# Fitting a minibinder to lipoate–protein ligase

How can a small protein cover exposed hydrophobic side chains while also satisfying the charges and polar groups around them? This site on lipoate–protein ligase from Spirochaetales poses that problem, with a phenylalanine and an isoleucine lying among lysines, acidic residues and a glutamine.

Target sequence: MMLQGVGKPSGCKLIRFTAVLEGQVIKEIQIRGDFFAIPEEVFEALEASLCGTSLDALEERFAQLARELDLALQGISGSGLAELVQTAYREGQTNNDTM

Starting 94-residue minibinder: NPSSNSKAGELHALIREAREHPEEKFELAVRLGAFPLSAEMLEIIGISEDDAEFMLALFREFLRAFPNEPDPFVIEDFEENVAGLEEYLRRLRQ

This is the structural model for those sequences.
């Protein structure tokens, strides 16, 4: 299942994402936007390490990875990203249910 | 030359473009204003005092020129960035 969204969660800058899901589990995610993530190659490693993360665990896993990798972030947070992704997922499920 | 593919590289390039093209300053100000310019991040990136002053003046001029900007996120971003630049400059001048 391919999922995508764009938004400006509370405390965040604009975030755009694309994700490939298997059920509620992330198989691949790309995160772009008007935030800083330094060093950039470390953020790419964080993106890759989100593979296998369930949507319910995304907030905590993102925050954990950012700490473990000593990533300097501004304009994006685990809570903001998780809210955006979960909202997009629920909207996809709701549209199917409203037929 | 350092890599220009990062968001920090984009910021440096936009500052230079805004200096070189004053006729497009407000369009470029909107692009600059989208970045999260906290004092902490400006320290990490290593923004010069001159560039910080340039951006601060530019954002203040924008806010005076467009008090009725219809996109509230642009105004909010500019106000946050003004606060971040002011704090950064305060730290540099201690």
């Amino acid at each position: 299942m391919m999922l995508q969204g764009v938004g400006k969660p509370s405390g965040c800058k604009l975030i755009r994402f694309t994700a490939v899901l298997e059920g509620q589990v992330i198989k691949e995610i790309q995160i772009r936007g008007d935030f800083f993530a330094i060093p950039e190659e470390v953020f790419e490693a964080l993106e890759a390490s989100l593979c296998g993360t369930s949507l319910d665990a995304l907030e905590e896993r993102f925050a954990q990875l950012a700490r473990e990798l000593d990533l300097a972030l501004q304009g994006i947070s685990g809570s903001g990203l998780a809210e955006l992704v979960q909202t997009a997922y629920r909207e996809g499920q709701t549209n199917n249910d409203t037929m | 030359n350092p890599s220009s593919n990062s968001k920090a590289g984009e910021l440096h390039a936009l500052i230079r473009e805004a200096r070189e093209h004053p006729e497009e300053k407000f369009e470029l100000a909107v692009r600059l204003g989208a970045f999260p310019l906290s004092a902490e991040m400006l320290e990490i990136i290593g923004i010069s005092e001159d560039d910080a002053e340039f951006m601060l003046a530019l954002f203040r001029e924008f806010l005076r020129a467009f008090p009725n900007e219809p996109d509230p996120f642009v105004i909010e971003d500019f106000e946050e960035n003004v606060a971040g630049l002011e704090e950064y400059l305060r730290r540099l001048r201690q």

All structures and binding outcomes here are computed, so they are presumably sensible estimates, but none has been measured. Each variant is made from the current lead, the best design up to that point, and compared with it.

## 1. K7M and I45L

Problem: Do K7M and I45L give the target a stronger predicted partner than the starting design?

Solution: No, a weaker one. Binder Lys7, in helix 1, hydrogen-bonds to the backbone of target Gly33, and both it and binder Ile45, in helix 3, rest against target Phe36. Methionine's side chain cannot donate that bond, and leucine branches differently from isoleucine. The variant cannot be placed reliably, and either mutation may be responsible.

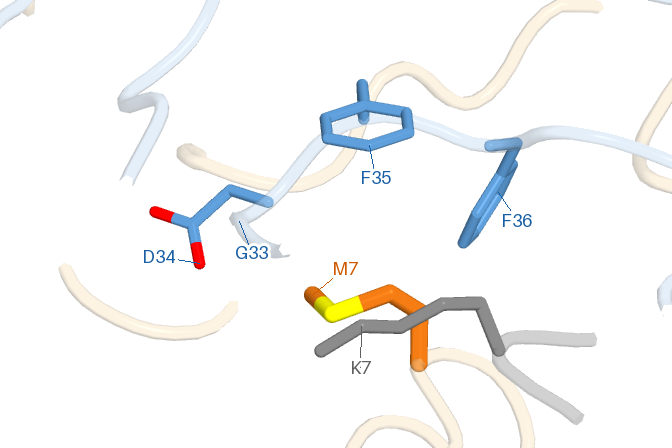
K7M, with the old side chain in gray, the new one in orange, and target Gly33 through Phe36 in blue. In every panel, a dashed line is a polar contact in that particular model; the text counts only contacts that most of the models share.

## 2. S6Y and I45L

Problem: Can the S6Y, I45L variant out-bind the current lead in the prediction?

Solution: No, it falls short. Binder Ser6, a loop residue that just grazes target Glu40, becomes a bulky ring, and no clear binding mode emerges. A second loss involving I45L casts suspicion on leucine beside target Phe36, without isolating it.

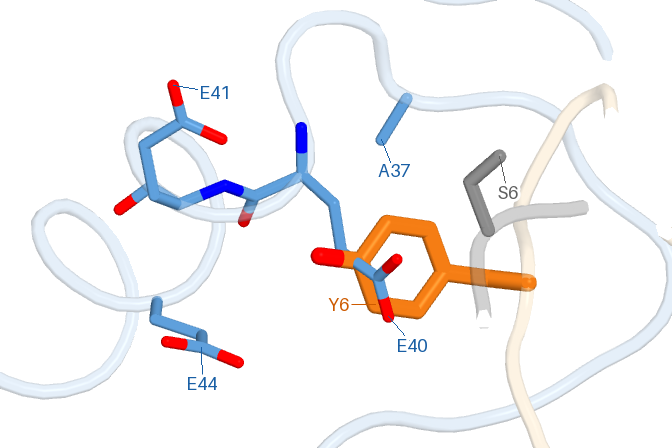
S6Y near target Ala37, Glu40, Glu41 and Glu44, with the variant laid onto the earlier pose.

## 3. D77E

Problem: Is D77E predicted to be better, worse or the same for binding?

Solution: Worse. Binder Asp77, in helix 5, forms salt bridges with target Lys8 and Lys13. Glutamate keeps the charge but adds a methylene, and the docking becomes uncertain. This suggests that the lysines need the carboxylate at a particular reach.

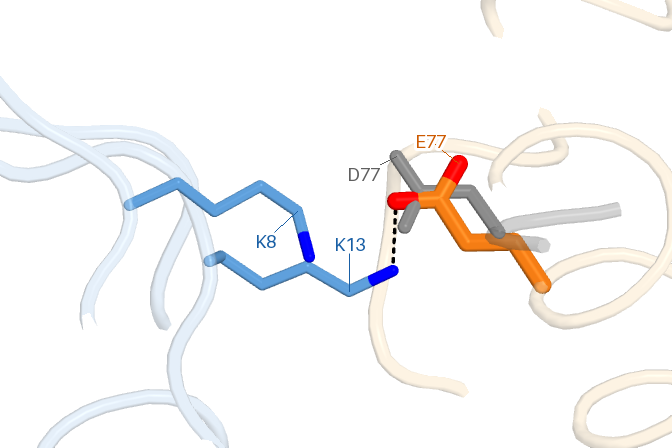
D77E beside target Lys8 and Lys13.

## 4. K7Y and M41F

Problem: True or false: the K7Y, M41F variant is expected to outperform the current lead.

Solution: False, it is expected to underperform. Binder Met41, in helix 3, lies against target Phe36, Ala72 and Gln74. Both mutations replace flexible chains with rigid rings, which may crowd target Phe36, and the lysine that bonds to target Gly33 is gone. The new contacts cannot be assigned with confidence.

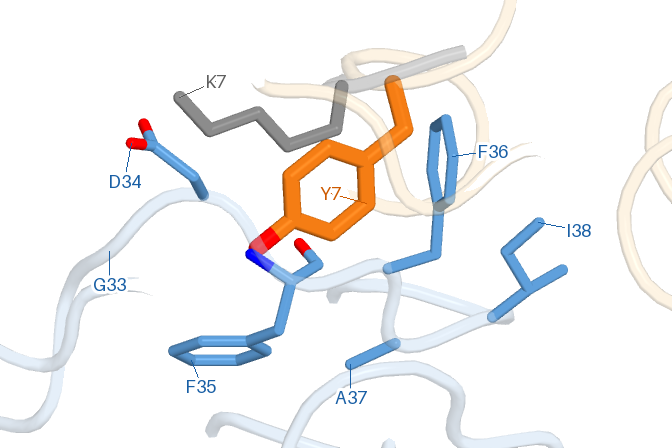
K7Y near target Gly33 through Ile38, with the variant superposed on the earlier pose.

## 5. M41I

Problem: Is M41I a good idea or a bad idea for binding?

Solution: A good idea, as predicted affinity rises. Binder Ile41 keeps methionine's contacts with target Phe36 and Gln74, and trades target Ala72 for Ile38. A branched, less flexible side chain probably fits more snugly against the two large hydrophobic residues. This variant becomes the current lead.

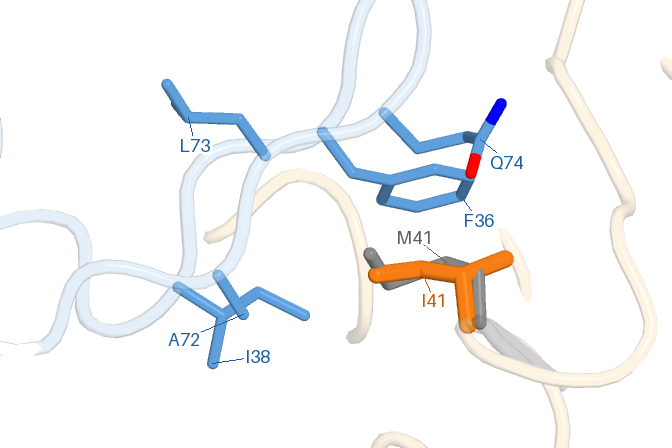
M41I among target Phe36, Ile38, Ala72 and Gln74.

## 6. L11E and F73A

Problem: Would L11E with F73A make a stronger partner for the target?

Solution: No, the predicted partner is far weaker. Binder Leu11, in helix 1, contacts target Phe36, while binder Phe73, in helix 5, brushes target Lys8. Burying glutamate against an aromatic ring is probably costly, and losing the phenylalanine could loosen the binder's own packing. No dependable complex is available to distinguish these explanations.

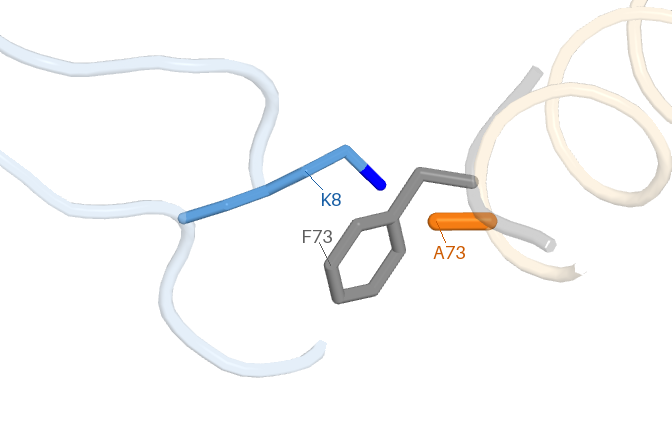
F73A near target Lys8, with the variant laid onto the earlier pose.

## 7. K7I and L11Y

Problem: Can a variant carrying K7I and L11Y out-bind the current lead?

Solution: No, it is predicted to fall far short. Both original helix 1 residues touch target Phe36. Isoleucine cannot reproduce lysine's bond to target Gly33, and tyrosine may be too large for leucine's place. The binder finds no well-defined position.

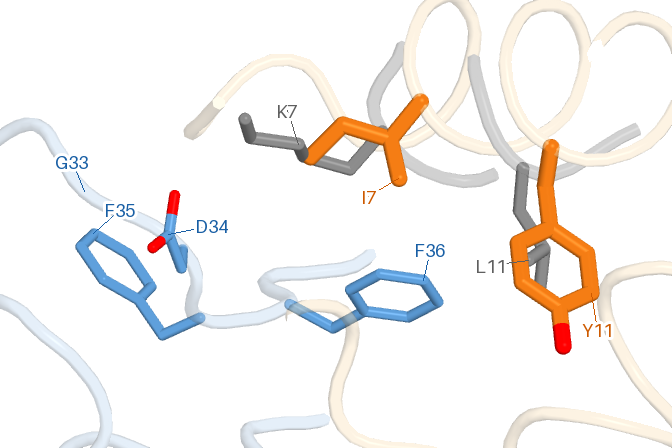
K7I and L11Y beside target Gly33 through Phe36.

## 8. P36K

Problem: Is modelled binding with P36K better, worse or the same?

Solution: Far worse. Binder Pro36 sits in a loop, nestled among target Lys13, Phe35, Phe36, Gln74 and Gly75. Lysine removes the compact ring that restrains the backbone and brings positive charge near target Lys13. Either effect could explain why the docking becomes unreliable.

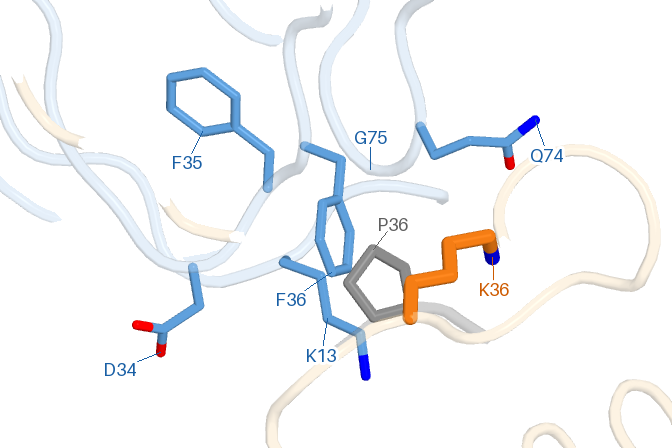
P36K among target Lys13, Phe35, Phe36, Gln74 and Gly75.

## 9. K25R

Problem: True or false: K25R would outperform the current lead in computed binding.

Solution: False, the two roughly tie. Binder position 25, in helix 2, makes no lasting target contact as either lysine or arginine, and the charge is conserved. The mutation is not carried forward.

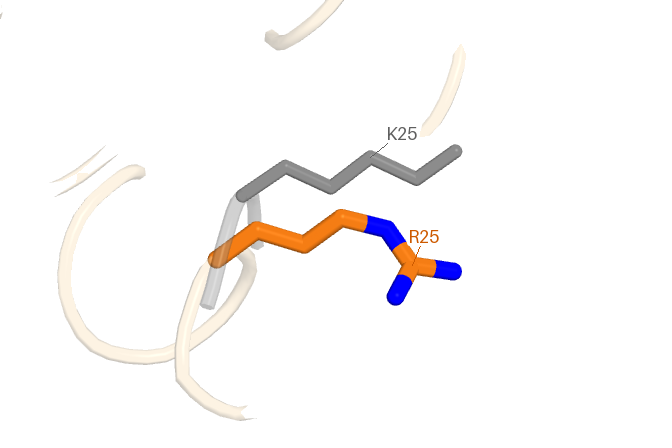
K25R, with no target residue close enough to draw.

## 10. H12R and I44M

Problem: H12R with I44M: good idea or bad idea?

Solution: Good idea, since modelled affinity rises. In helix 3, binder Met44 keeps isoleucine's contact with target Ile38 and also reaches target Ala72, while binder position 12, in helix 1, has no steady contact before or after.

Elsewhere, binder Pro2 meets target Ile38, and binder Asn5 and Ser6 gain hydrogen bonds to the target's Ala37 backbone and Glu40, respectively. Binder Ile41 loses touch with target Ile38. Neither mutation can be credited alone, and both enter the current lead.

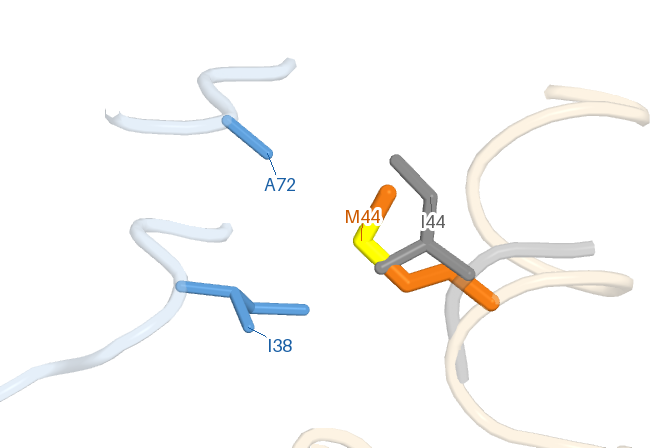
I44M beside target Ile38 and Ala72.

## 11. S6E and I45R

Problem: Does the target gain a stronger predicted partner from S6E and I45R?

Solution: No, a much weaker one. Binder Ser6 now hydrogen-bonds to target Glu40, which would probably repel a glutamate. Arginine replaces binder Ile45, putting a charge beside the hydrophobic target Phe36. Both are plausible mismatches, though the resulting complex is too uncertain to confirm either.

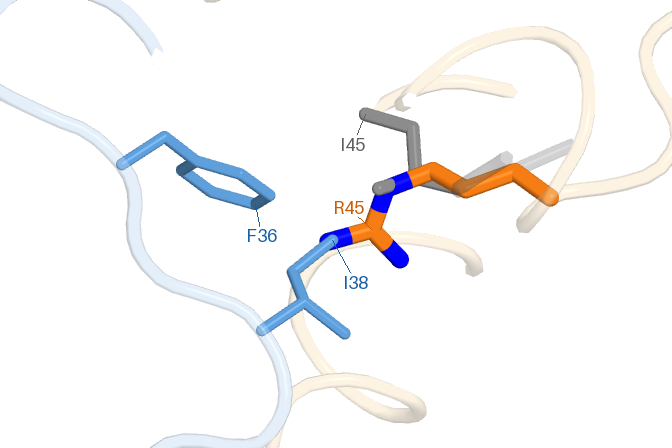
I45R beside target Phe36 and Ile38.

## 12. K7R and S38D

Problem: Can the K7R, S38D variant beat the current lead?

Solution: No, its computed binding falls far short. Arginine keeps the charge of binder Lys7, but its broad tip may not suit the backbone of target Gly33. Binder Ser38, in a loop, touches and hydrogen-bonds to target Gln74, and aspartate swaps its small hydroxyl for a charged acceptor. No convincing arrangement results.

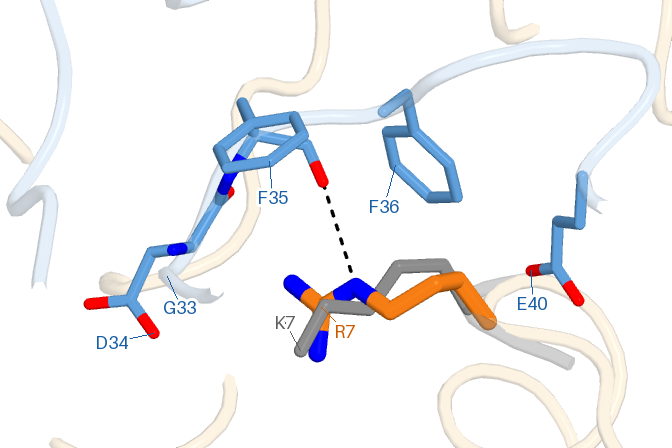
K7R near target Gly33, Asp34, Phe36 and Glu40.

## 13. N5V and D77Q

Problem: Are N5V and D77Q together better, worse or the same for predicted binding?

Solution: Far worse. Binder Asn5, in a loop, bonds to the backbone of target Ala37 and touches target Ile38, and valine has no polar side chain for that bond. Glutamine removes the charge that binder Asp77 offers target Lys8 and Lys13. Either loss could account for the poorly defined complex.

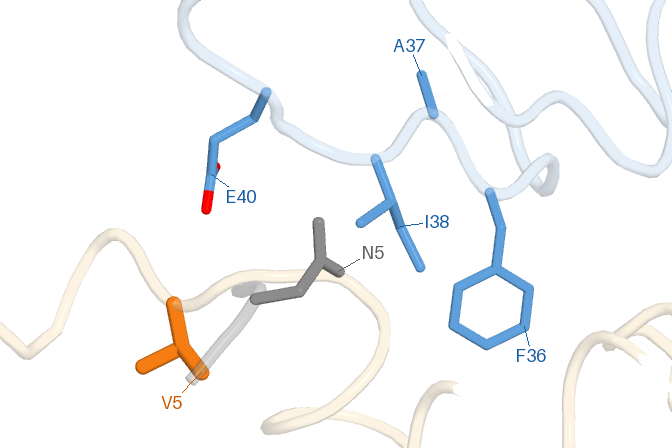
N5V near target Phe36, Ala37, Ile38 and Glu40, with the variant overlaid on the earlier pose.

## 14. F35L and A65E

Problem: True or false: the F35L, A65E variant would outperform the current lead.

Solution: True, according to the prediction. In the binder's loop, Leu35 keeps the contact with target Phe36 and adds target Asp34, and binder Leu37 also settles against target Phe36. Binder position 65, in helix 4, has no persistent target contact either way.

The contact of binder Pro2 and the hydrogen bonds recently gained by binder Asn5 and Ser6 disappear. Closer loop packing may outweigh them, although an indirect effect of A65E remains possible. Both mutations are carried forward.

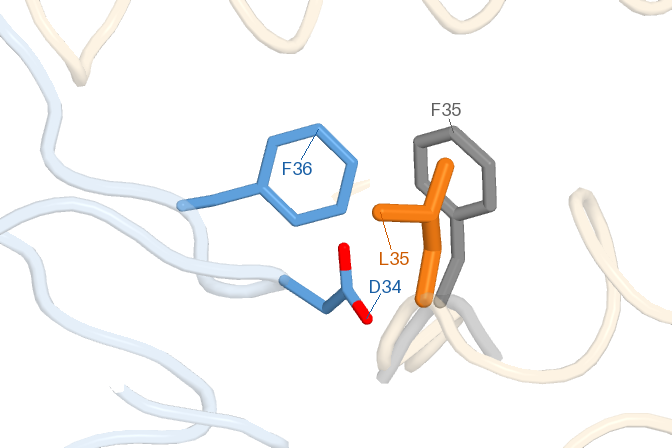
F35L beside target Asp34 and Phe36.

## 15. N5Q and E80P

Problem: Is pairing N5Q with E80P a good or a bad idea?

Solution: A bad idea, as predicted binding drops. Binder Asn5 lies against target Ala37 and Glu40, and binder Glu80 forms a salt bridge with target Lys13. Neither replacement keeps steady contact, and binder Pro36 loses target Gly75. Proline may also distort helix 5, where position 80 sits.

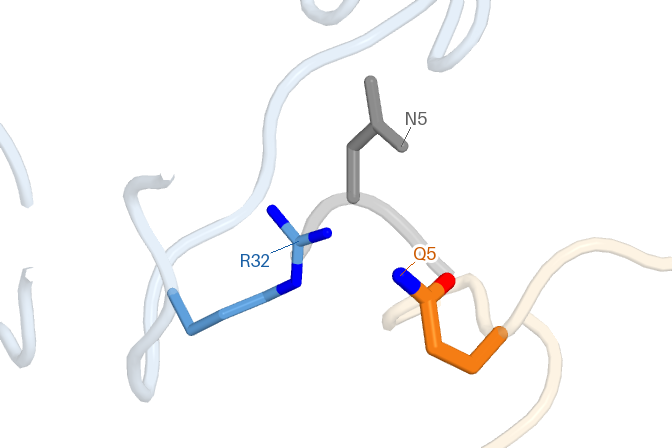
N5Q near target Arg32, with the old binder laid onto the new pose.

## 16. A8I and M44I

Problem: Do A8I and M44I give the target a stronger partner than the current lead?

Solution: Yes, a stronger one is predicted. Binder Ala8, in helix 1, only skims target Phe36, whereas isoleucine engages both target Phe36 and Ile38. Binder Leu11 also gains contact with target Phe36. Binder position 44 returns to isoleucine, keeping target Ile38 but giving up Ala72.

Fuller hydrophobic coverage from position 8 is a plausible explanation, but it is not tested alone. Both mutations join the current lead.

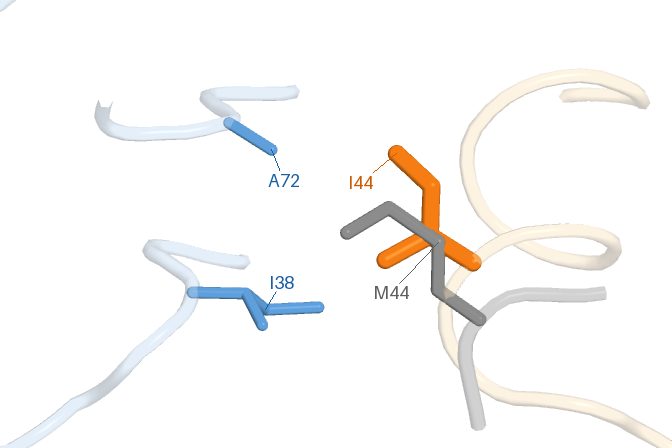
M44I beside target Ile38 and Ala72.

## 17. K7Q and P36V

Problem: Can K7Q with P36V out-bind the current lead?

Solution: No, it falls far short in the prediction. Binder Lys7 bonds to target Gly33, leans on target Phe36 and, through its own backbone, bonds to target Glu40. Glutamine is shorter and uncharged. Valine is close to binder Pro36 in size, but lacks the ring that may shape the loop against target Phe36 and Gln74. The variant's placement is unresolved.

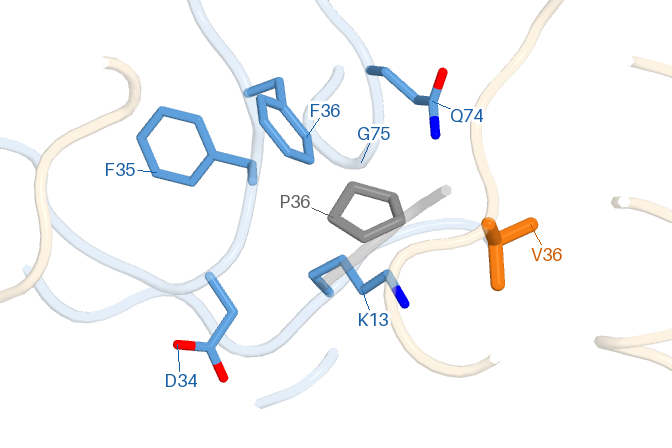
P36V among target Lys13, Phe35, Phe36, Gln74 and Gly75.

## 18. P36W and S38I

Problem: Is the P36W, S38I variant expected to bind better, worse or the same?

Solution: Far worse. Tryptophan probably overfills the space occupied by binder Pro36, and isoleucine lacks the hydroxyl with which binder Ser38 bonds to target Gln74. The modelled complex is too doubtful to show which matters more.

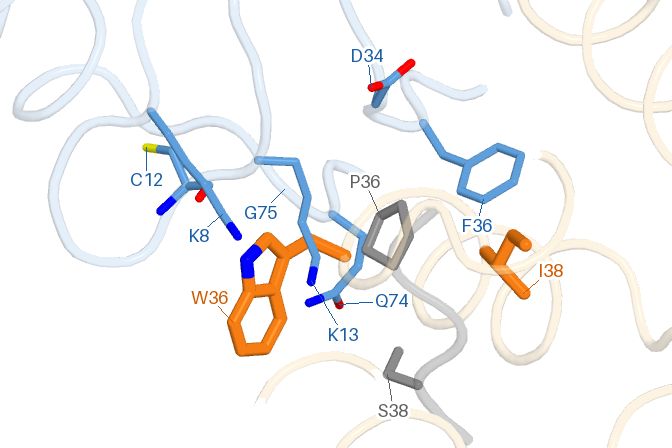
P36W and S38I near target Lys13, Phe36, Gln74 and Gly75, with the variant superposed on the earlier pose.

## 19. L35F and E43R

Problem: True or false: L35F with E43R would outperform the current lead.

Solution: False, it is predicted to underperform. Phenylalanine at binder position 35 keeps target Phe36 but loses target Asp34, and the salt bridge from binder Glu80 to target Lys13 disappears. Binder position 43, in helix 3, holds no steady contact in either form. This agrees with variant 14 in favoring leucine, although both comparisons include a second mutation.

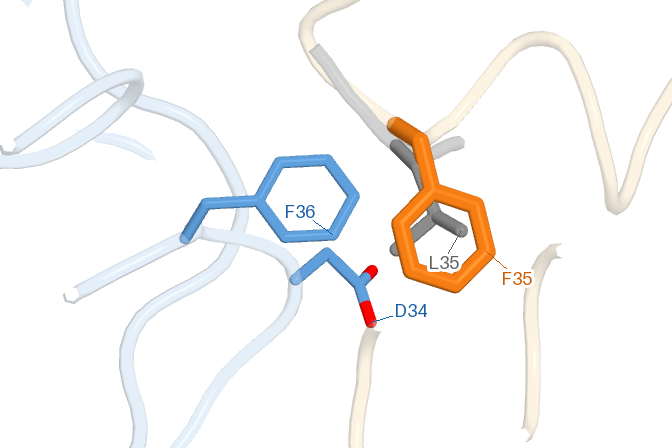
L35F beside target Asp34 and Phe36.

## The final design

Variant 16 is the best overall, with a confidently modelled interface and far better predicted binding than the start. It carries A8I, H12R, F35L, M41I and A65E, with position 44 back at its original isoleucine.

Final sequence: NPSSNSKIGELRALIREAREHPEEKFELAVRLGALPLSAEILEIIGISEDDAEFMLALFREFLREFPNEPDPFVIEDFEENVAGLEEYLRRLRQ

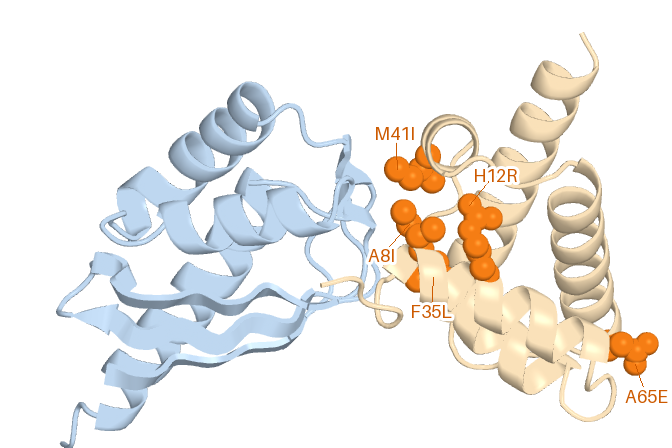
The final complex, with the target in pale blue, the binder in pale orange and side chains that differ from the start as orange spheres.

## What does this target want from a binder?

The predictions favor aliphatic side chains around target Phe36 and Ile38, supplied by binder Ile8, Leu11, Leu35, Leu37, Ile41, Ile44 and Ile45. Only the gain from Ile41 is isolated by a single mutation, and position 44 also accommodates methionine.

Around that patch, they favor keeping binder Pro36 as a compact loop anchor, Lys7 for the backbone of target Gly33, and the small hydroxyls of binder Ser6 and Ser38 for target Glu40 and Gln74. Binder Asp77 pairs with target Lys8 and Lys13, supported by binder Phe73 against the first lysine and Glu80 at the second.

The clearest things to avoid are lysine at binder position 36 and the longer glutamate at 77, each predicted to weaken binding on its own. With less certainty, because the mutations come in pairs, the predictions also disfavor replacing binder Lys7 or Ser38, and placing charges or bulky rings in the aliphatic cluster around target Phe36.